Side-chain substitutions in a minibinder against a Chloroflexota redoxin domain

The starting design is a helical minibinder of 79 residues, set against a redoxin domain-containing protein from Chloroflexota. All structures and binding outcomes here are computed predictions, not laboratory measurements.

Target sequence: MQINQPAPDFELPDLEGSLHRLSDHRGRIVIVNFWSAECPHSERADGLILDWLQRWGERVELLSIASNRNDSAQSVEEASRNRSMPGVLMDADHVVADLYEAITTPHVFVIDGDGILRYRGAVDDVTFRQRTATRFFLEEAVDALLEGRSPALTETRAYGCAIVREI

Starting design: NRAERLRRRIRRIARRVRRYLEENGLTRRSRRRFGYLALYNILEDIAETARTEEQLEAGLEYLQEEFARVGLHFDPDDQ

This is the structural model for those sequences.
């Protein structure tokens, strides 16, 4: 999977069993956000992403995906409600996490309106030592695309809670 | 000094994680590689950003938590 190439398509159920397909969102920028109910790094990212989505409006769609082996349907429902994160999709078999080569929560992928992968990596430059962001990589990439430009930075190192697939 | 010893431990752990990734293949069918890649990113972040003994110790503690999360046991003192 490469920057400036088609992002792999997928279809996943939400908590109510309704199916959501990446390719149904053509015409909009899509953020694929690997997300976890019991991860403080994922929770911190929710706040930033939700604020940005209010500004971006209908031009940007969020698909948050719970792929961690330890994320039960109950824990995902409780956390998504408590964190105001709508429509979390269930990747219980880790197939989409494998397809995207996702390694942590958060790990975000920005896909343009033509289905082309334009950014992957971290939400911001916060690390275990640096608790205050100085750059917001996800925001920069989406804003560039909304302005008709290519993102200046297309890949960063993902940090967070490791996505546990199998032992 | 103590900070330098801690930095050497982190580098040693990073080399073992990288060796595992090289030896076990990075094919789509090897799901364990993703846990090791996540650990490698943490090791690199600590190596690039931690400066003080306290920061290095906190980095090692975080690393041990993530080793436990992925179900891997690494002896950081083992050569």
């Amino acid at each position: 999977m490469q920057i400036n190439q088609p992002a792999p398509d997928f279809e996943l159920p939400d908590l109510e069993g309704s199916l959501h397909r990446l390719s149904d969102h053509r015409g909009r920028i899509v953020i694929v956000n690997f997300w976890s109910a019991e991860c403080p790094h994922s929770e911190r990212a929710d706040g930033l992403i939700l604020d940005w989505l209010q500004r971006w409006g209908e031009r940007v769609e969020l698909l948050s995906i719970a792929s961690n082996r330890n994320d039960s349907a109950q824990s995902v429902e409780e956390a998504s409600r408590n964190r105001s994160m709508p429509g979390v999709l269930m990747d219980a078999d880790h197939v989409v996490a494998d397809l995207y080569e996702a390694i942590t929560t958060p790990h975000v992928f920005v896909i343009d309106g033509d289905g082309i992968l334009r950014y992957r990596g971290a939400v911001d430059d916060v690390t275990f030592r640096q608790r205050t962001a100085t750059r917001f990589f996800l925001e920069e990439a989406v804003d560039a695309l909304l302005e008709g430009r290519s993102p200046a930075l297309t890949e960063t190192r993902a940090y967070g809670c490791a996505i546990v697939r199998e032992i | 000094n103590r900070a330098e010893r801690l930095r050497r431990r982190i580098r040693r752990i990073a080399r073992r994680v990288r060796r595992y990734l090289e030896e076990n293949g990075l094919t789509r069918r090897s799901r364990r590689r993703f846990g090791y890649l996540a650990l490698y990113n943490i090791l690199e972040d600590i190596a690039e950003t931690a400066r003080t003994e306290e920061q290095l110790e906190a980095g090692l503690e975080y690393l041990q938590e993530e080793f436990a999360r992925v179900g891997l046991h690494f002896d950081p003192d083992d050569q």

The binder lays its second and third helices across a surface made mostly of loops. On helix 2, Phe34, Leu37 and Ala38 gather around the target's Ile103, while Asn41 and Glu48 meet its Arg157, and Ile46 and Thr49 reach its Phe128 and Arg129. From helix 3, Tyr62, Glu66 and Arg69 follow the target's stretch from Gly160 to Val164. The binder's loop residues Arg31 and Arg32 add polar contacts. Each variant is built on, and compared with, the current lead, initially this design.

1. Aspartate in place of Gln55 gives a much higher predicted affinity. The glutamine, on helix 3, only grazes the target's Phe128 and Arg129, whereas the aspartate rests against Arg129 and forms a salt bridge with it. The binder's Glu44 and Asp45 also gain salt bridges to the target's Arg157, so the benefit probably reflects better charge pairing at both arginines. This variant becomes the current lead.

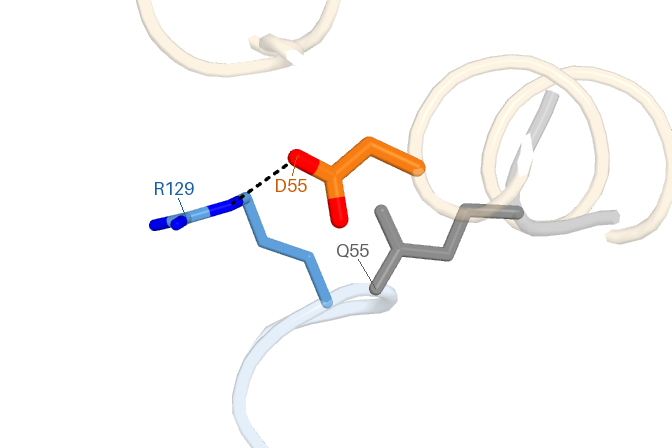
Aspartate in place of Gln55 beside Arg129, with the old side chain gray, the new one orange and target residues blue. These views use one predicted model apiece and draw its polar contacts as dashes; the description keeps to bonds found in a majority of the models.

2. With tyrosine in place of Asn41, predicted affinity is far lower. The asparagine on helix 2 lies against the target's Arg157, and the ring keeps that contact while also reaching Ile103. However, the binder's Asp45 and Glu48 both lose their salt bridges to Arg157. The bulky ring seems to disturb charge pairs worth more than the added packing, and Asn41 stays.

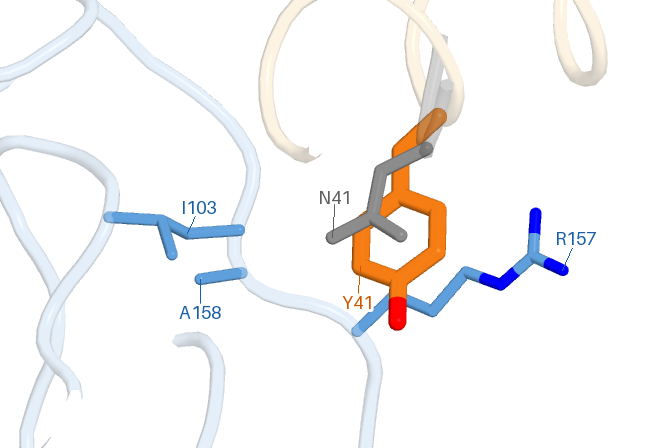
Tyrosine in place of Asn41, with the target's Ile103, Arg157 and Ala158.

3. Glycine in place of Ala50 lowers predicted affinity sharply. The alanine, in the loop after helix 2, touches the target's Phe128; glycine loses this contact and merely brushes Arg129. The salt bridges from the binder's Glu44 and Asp45 to the target's Arg157 also disappear. Removing the methyl group may loosen both the local packing and the end of the helix, so the lead keeps its alanine.

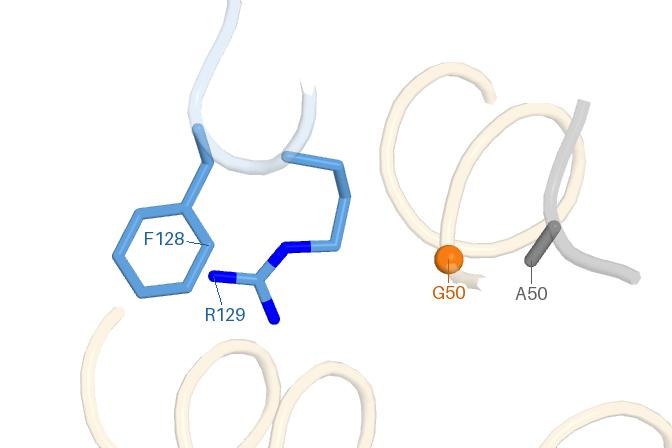
Glycine in place of Ala50, near the target's Phe128 and Arg129.

4. For tryptophan in place of Glu44, predicted affinity is lower. Both side chains lie against the target's Arg157 from helix 2, but only glutamate forms a salt bridge. The binder's Arg51 also comes close to the target's Arg129, a potentially repulsive pairing. An aromatic surface apparently cannot make up for the missing charge, and Glu44 is retained.

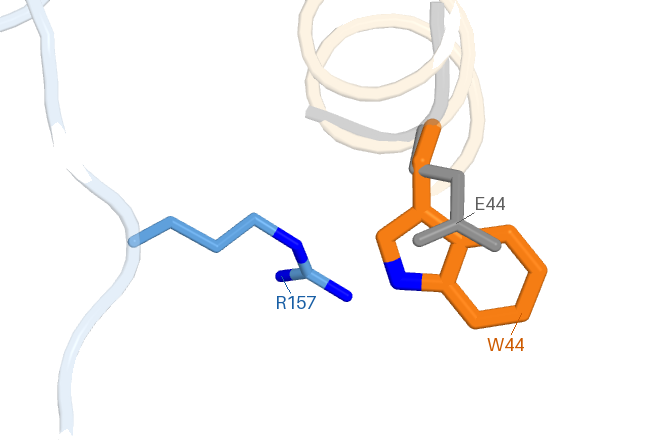
Tryptophan in place of Glu44, next to the target's Arg157.

5. Glutamine in place of Glu44, together with proline in place of Glu66, leaves predicted affinity much lower. No reliable bound arrangement emerges, so the new contacts are unknown. In the lead, Glu44 pairs with the target's Arg157, and Glu66 touches its Cys161 and hydrogen-bonds to the Ala162 backbone. Glutamine removes a charge and proline probably distorts helix 3, but their effects cannot be separated. Neither is kept.

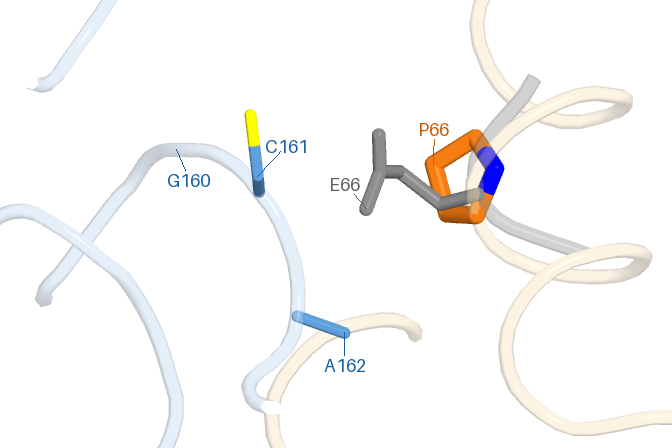
Proline in place of Glu66, with the target's Gly160, Cys161 and Ala162.

6. Alanine in place of Phe34 and glutamine in place of Asp55 bring a steep fall in predicted affinity. Again the model cannot place the binder with confidence. The pair removes a ring that lies against the target's Asp98, Glu101 and Arg165, and undoes the salt bridge to its Arg129. Since the starting design docks with Gln55, the missing ring is a plausible contributor. The lead is unchanged.

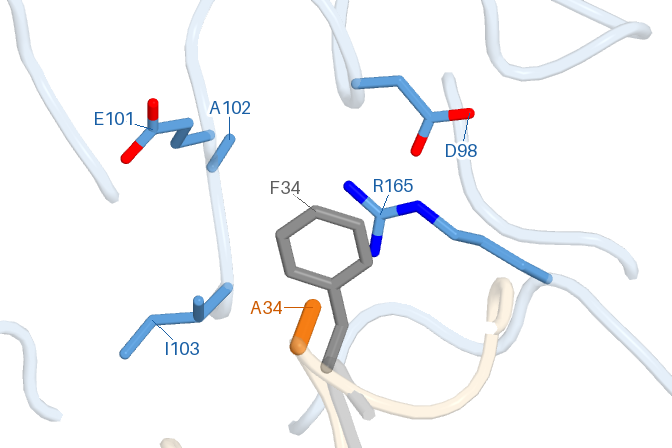
Alanine in place of Phe34, with the target's Asp98, Glu101, Ile103 and Arg165.

7. Predicted affinity is far lower with methionine in place of Glu66. Methionine packs against the target's Cys161 and Ala162 but cannot reproduce the glutamate's hydrogen bond to the Ala162 backbone. Although the binder's Arg69 picks up a bond to that backbone, position 66 appears to need a polar group of its own. The methionine is discarded.

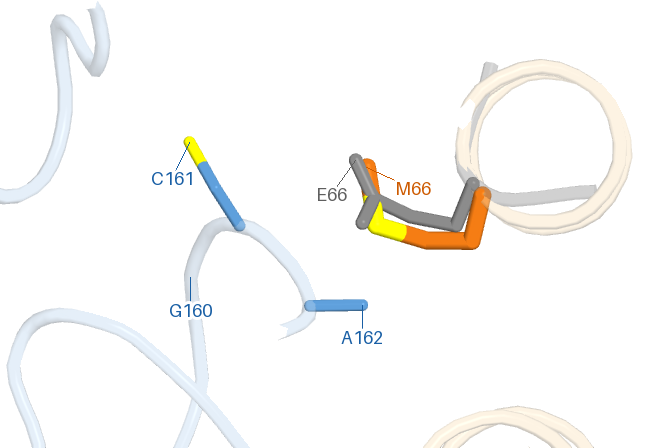
Methionine in place of Glu66, alongside the target's Gly160, Cys161 and Ala162.

8. Combining glutamine in place of Phe34 with isoleucine in place of Tyr62 makes predicted affinity much lower. Gln34 reaches the target's Glu101, Ile103 and Arg165 but not Asp98. Ile62 still touches the target's Phe128, yet gives up the tyrosine's contact with Tyr159 and its hydrogen bond to the Gly160 backbone. Either lost ring could account for the decline, and the lead retains both.

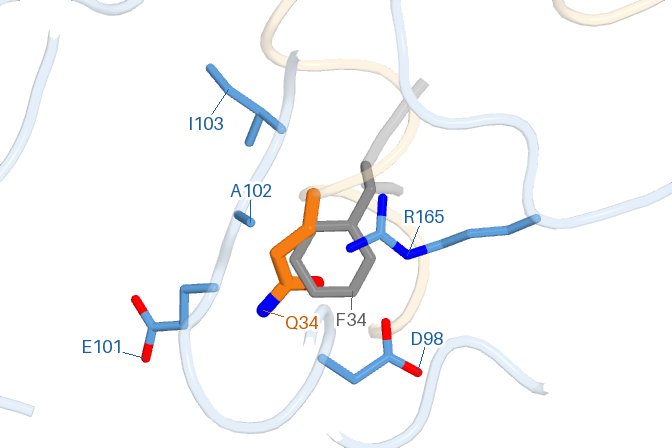
Glutamine in place of Phe34, among the target's Asp98, Glu101, Ile103 and Arg165.

9. Aspartate in place of Phe34, paired with tyrosine in place of Val70, sends predicted affinity far lower. There is no trustworthy docked structure to inspect. Aspartate would put a negative charge near the target's Asp98 and Glu101, which is likely unfavorable. The valine on helix 3 scarcely reaches the target's Ala162 and Val164, and the effect of tyrosine there cannot be judged separately. Both substitutions are dropped.

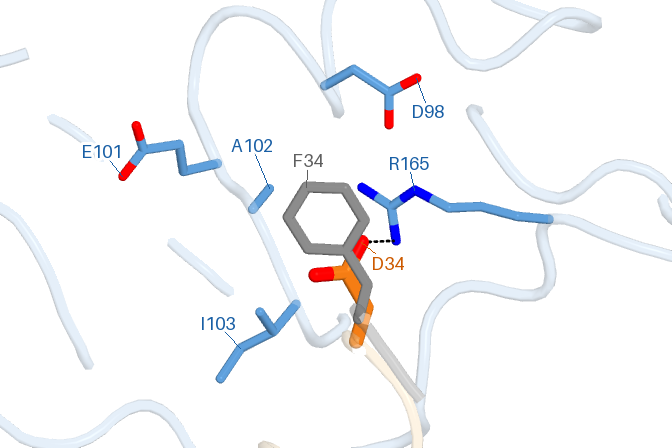
Aspartate in place of Phe34, near the target's Asp98, Glu101 and Arg165.

10. With glutamine in place of Glu66 and phenylalanine in place of Val70, predicted affinity is higher. Gln66 preserves the hydrogen bond to the target's Ala162 backbone, suggesting that this bond needs no negative charge. Phe70 packs against the target's Ala162 and Val164, a nonpolar patch that valine hardly reaches. The gain belongs to the pair, and it comes even though the binder's Arg31 loses its contacts with the target's Asp93, His94 and Asp98. This variant is now the current lead.

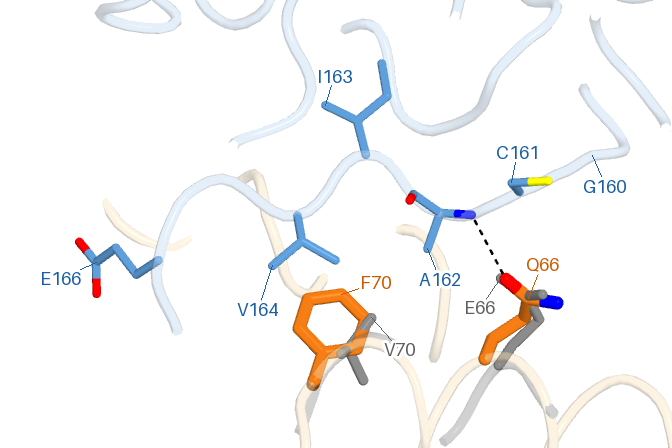
Glutamine in place of Glu66 and phenylalanine in place of Val70, with the target's Cys161, Ala162 and Val164.

11. Alanine in place of Val17 and arginine in place of Leu37 together raise predicted affinity. Position 17, on helix 1, has no persistent target contact with either residue. On helix 2, arginine maintains the leucine's packing against the target's Ile103 and adds a salt bridge to Glu101, a good match for a long aliphatic stem with a charged tip. That is the more visible explanation, though an indirect effect of Ala17 remains possible. Both are carried forward.

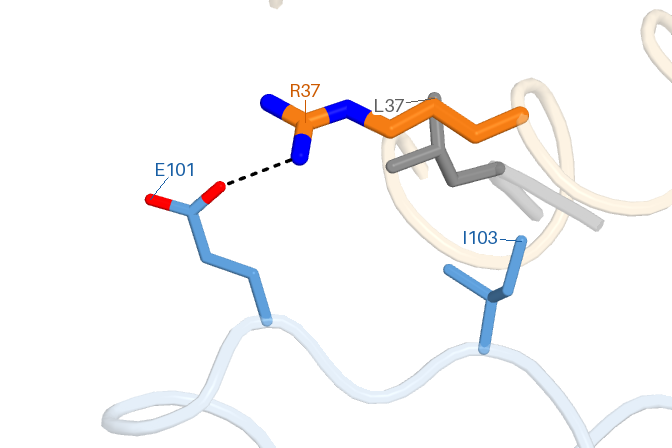
Arginine in place of Leu37, with the target's Glu101 and Ile103.

12. Methionine in place of Phe34 plus glutamine in place of Glu48 yields a much lower predicted affinity. Methionine keeps the ring's contacts with the target's Glu101, Ile103 and Arg165 but misses Asp98. Gln48 loses the glutamate's salt bridge to the target's Arg157 and finds no lasting partner. Both substitutions look conservative, yet each removes an interaction that may matter. Neither enters the lead.

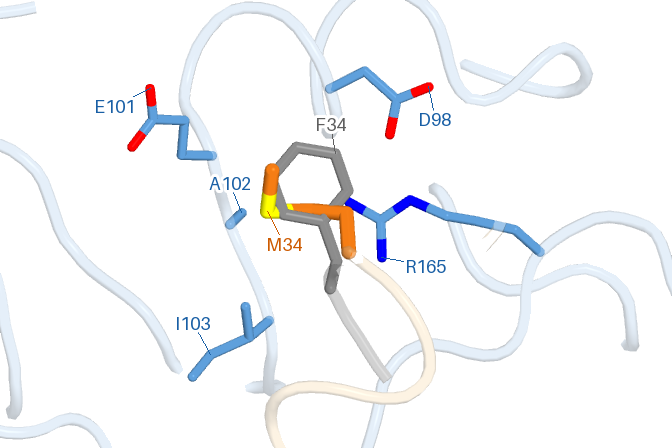
Methionine in place of Phe34, with the target's Asp98, Glu101, Ile103 and Arg165.

13. Predicted affinity drops a long way with asparagine in place of Ile46 and methionine in place of Tyr62. Asn46 still touches the target's Phe128 but offers that ring a polar partner. Met62 contacts the target's His41, Phe128 and Gly160, while losing Tyr159 and the hydrogen bond to the Gly160 backbone. The binder's Asp45 also lets go of the target's Arg157. Any of these changes could contribute, and the current lead stands.

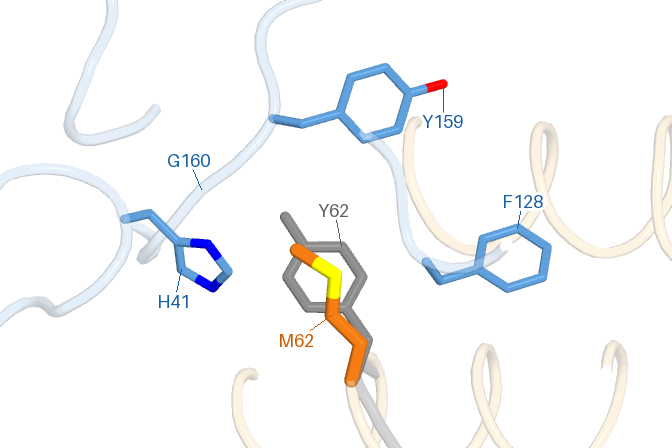
Methionine in place of Tyr62, with the target's His41, Phe128, Tyr159 and Gly160.

14. Asparagine in place of Arg37, along with asparagine in place of Glu44, gives a lower predicted affinity. The short, neutral side chains hardly reach the target's Ile103 and Arg157, respectively, and the salt bridges to its Glu101 and Arg157 are both gone. This fits a preference for length and complementary charge on this face of helix 2, without showing which position matters more. The variant is set aside.

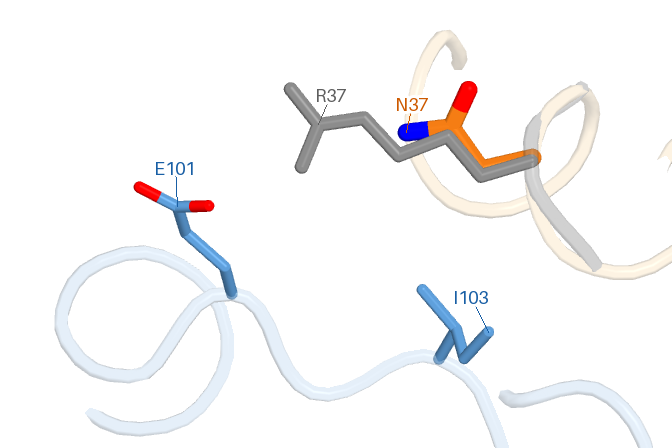
Asparagine in place of Arg37, near the target's Glu101 and Ile103.

15. With tyrosine in place of Asp45 and valine in place of Ala58, predicted affinity is lower. Tyr45 hydrogen-bonds to the target's Thr127 and packs against Phe128 and Tyr159, but abandons the aspartate's salt bridge to Arg157. Val58, on helix 3, touches the target's Phe128 just as alanine does. The new aromatic contacts may not repay the lost charge pair, although crowding by valine cannot be excluded. The lead stays as it is.

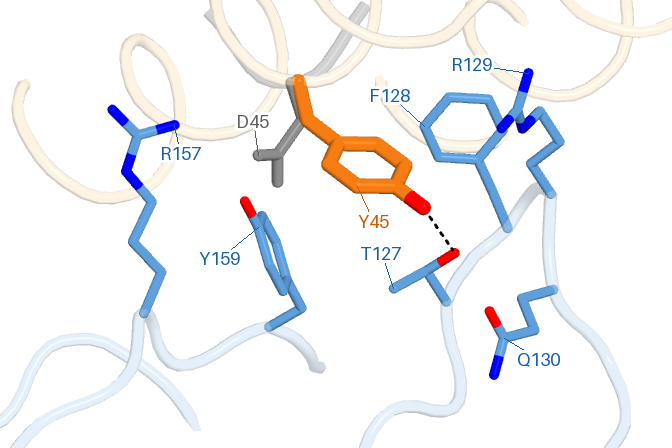
Tyrosine in place of Asp45, with the target's Thr127, Phe128, Arg157 and Tyr159.

The best design overall is variant 11, which carries Ala17, Arg37, Asp55, Gln66 and Phe70. Its predicted affinity is much higher than that of the starting design, and its interface is modelled with confidence.

Final design: NRAERLRRRIRRIARRARRYLEENGLTRRSRRRFGYRALYNILEDIAETARTEEDLEAGLEYLQEQFARFGLHFDPDDQ

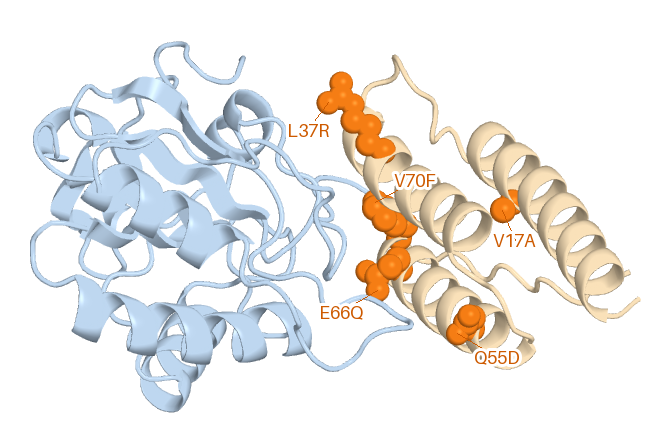
The final complex, with the target pale blue, the binder pale orange and side chains that differ from the start shown as orange spheres.

The predictions favor a binder that answers this target's arginines with acidic side chains. Glu44, Asp45 and Glu48 all pair with the target's Arg157, with the compact Asn41 beside them. Aspartate is favored at binder position 55, next to the target's Arg129, although the final model shows packing there without the salt bridge. At binder position 37, arginine suits the combination of the target's Ile103 and Glu101.

Around those charges, the predictions favor close packing and hydrogen bonds to the target's backbone. The binder's Ile46 and Ala58 meet the target's Phe128, as does Tyr62, which also bonds to Gly160. Binder position 66 appears to need a polar side chain that can bond to the target's Ala162, and Phe70 covers the neighboring Val164. Phe34 spans the target's Asp98, Glu101, Ile103 and Arg165. Every variant replacing Phe34 or Tyr62 has a much lower predicted affinity, though each also carries a second substitution. The changes to avoid, on this evidence, are removing those rings, neutralizing the acids or crowding them with aromatics, and placing glycine at binder position 50 or methionine or proline at 66.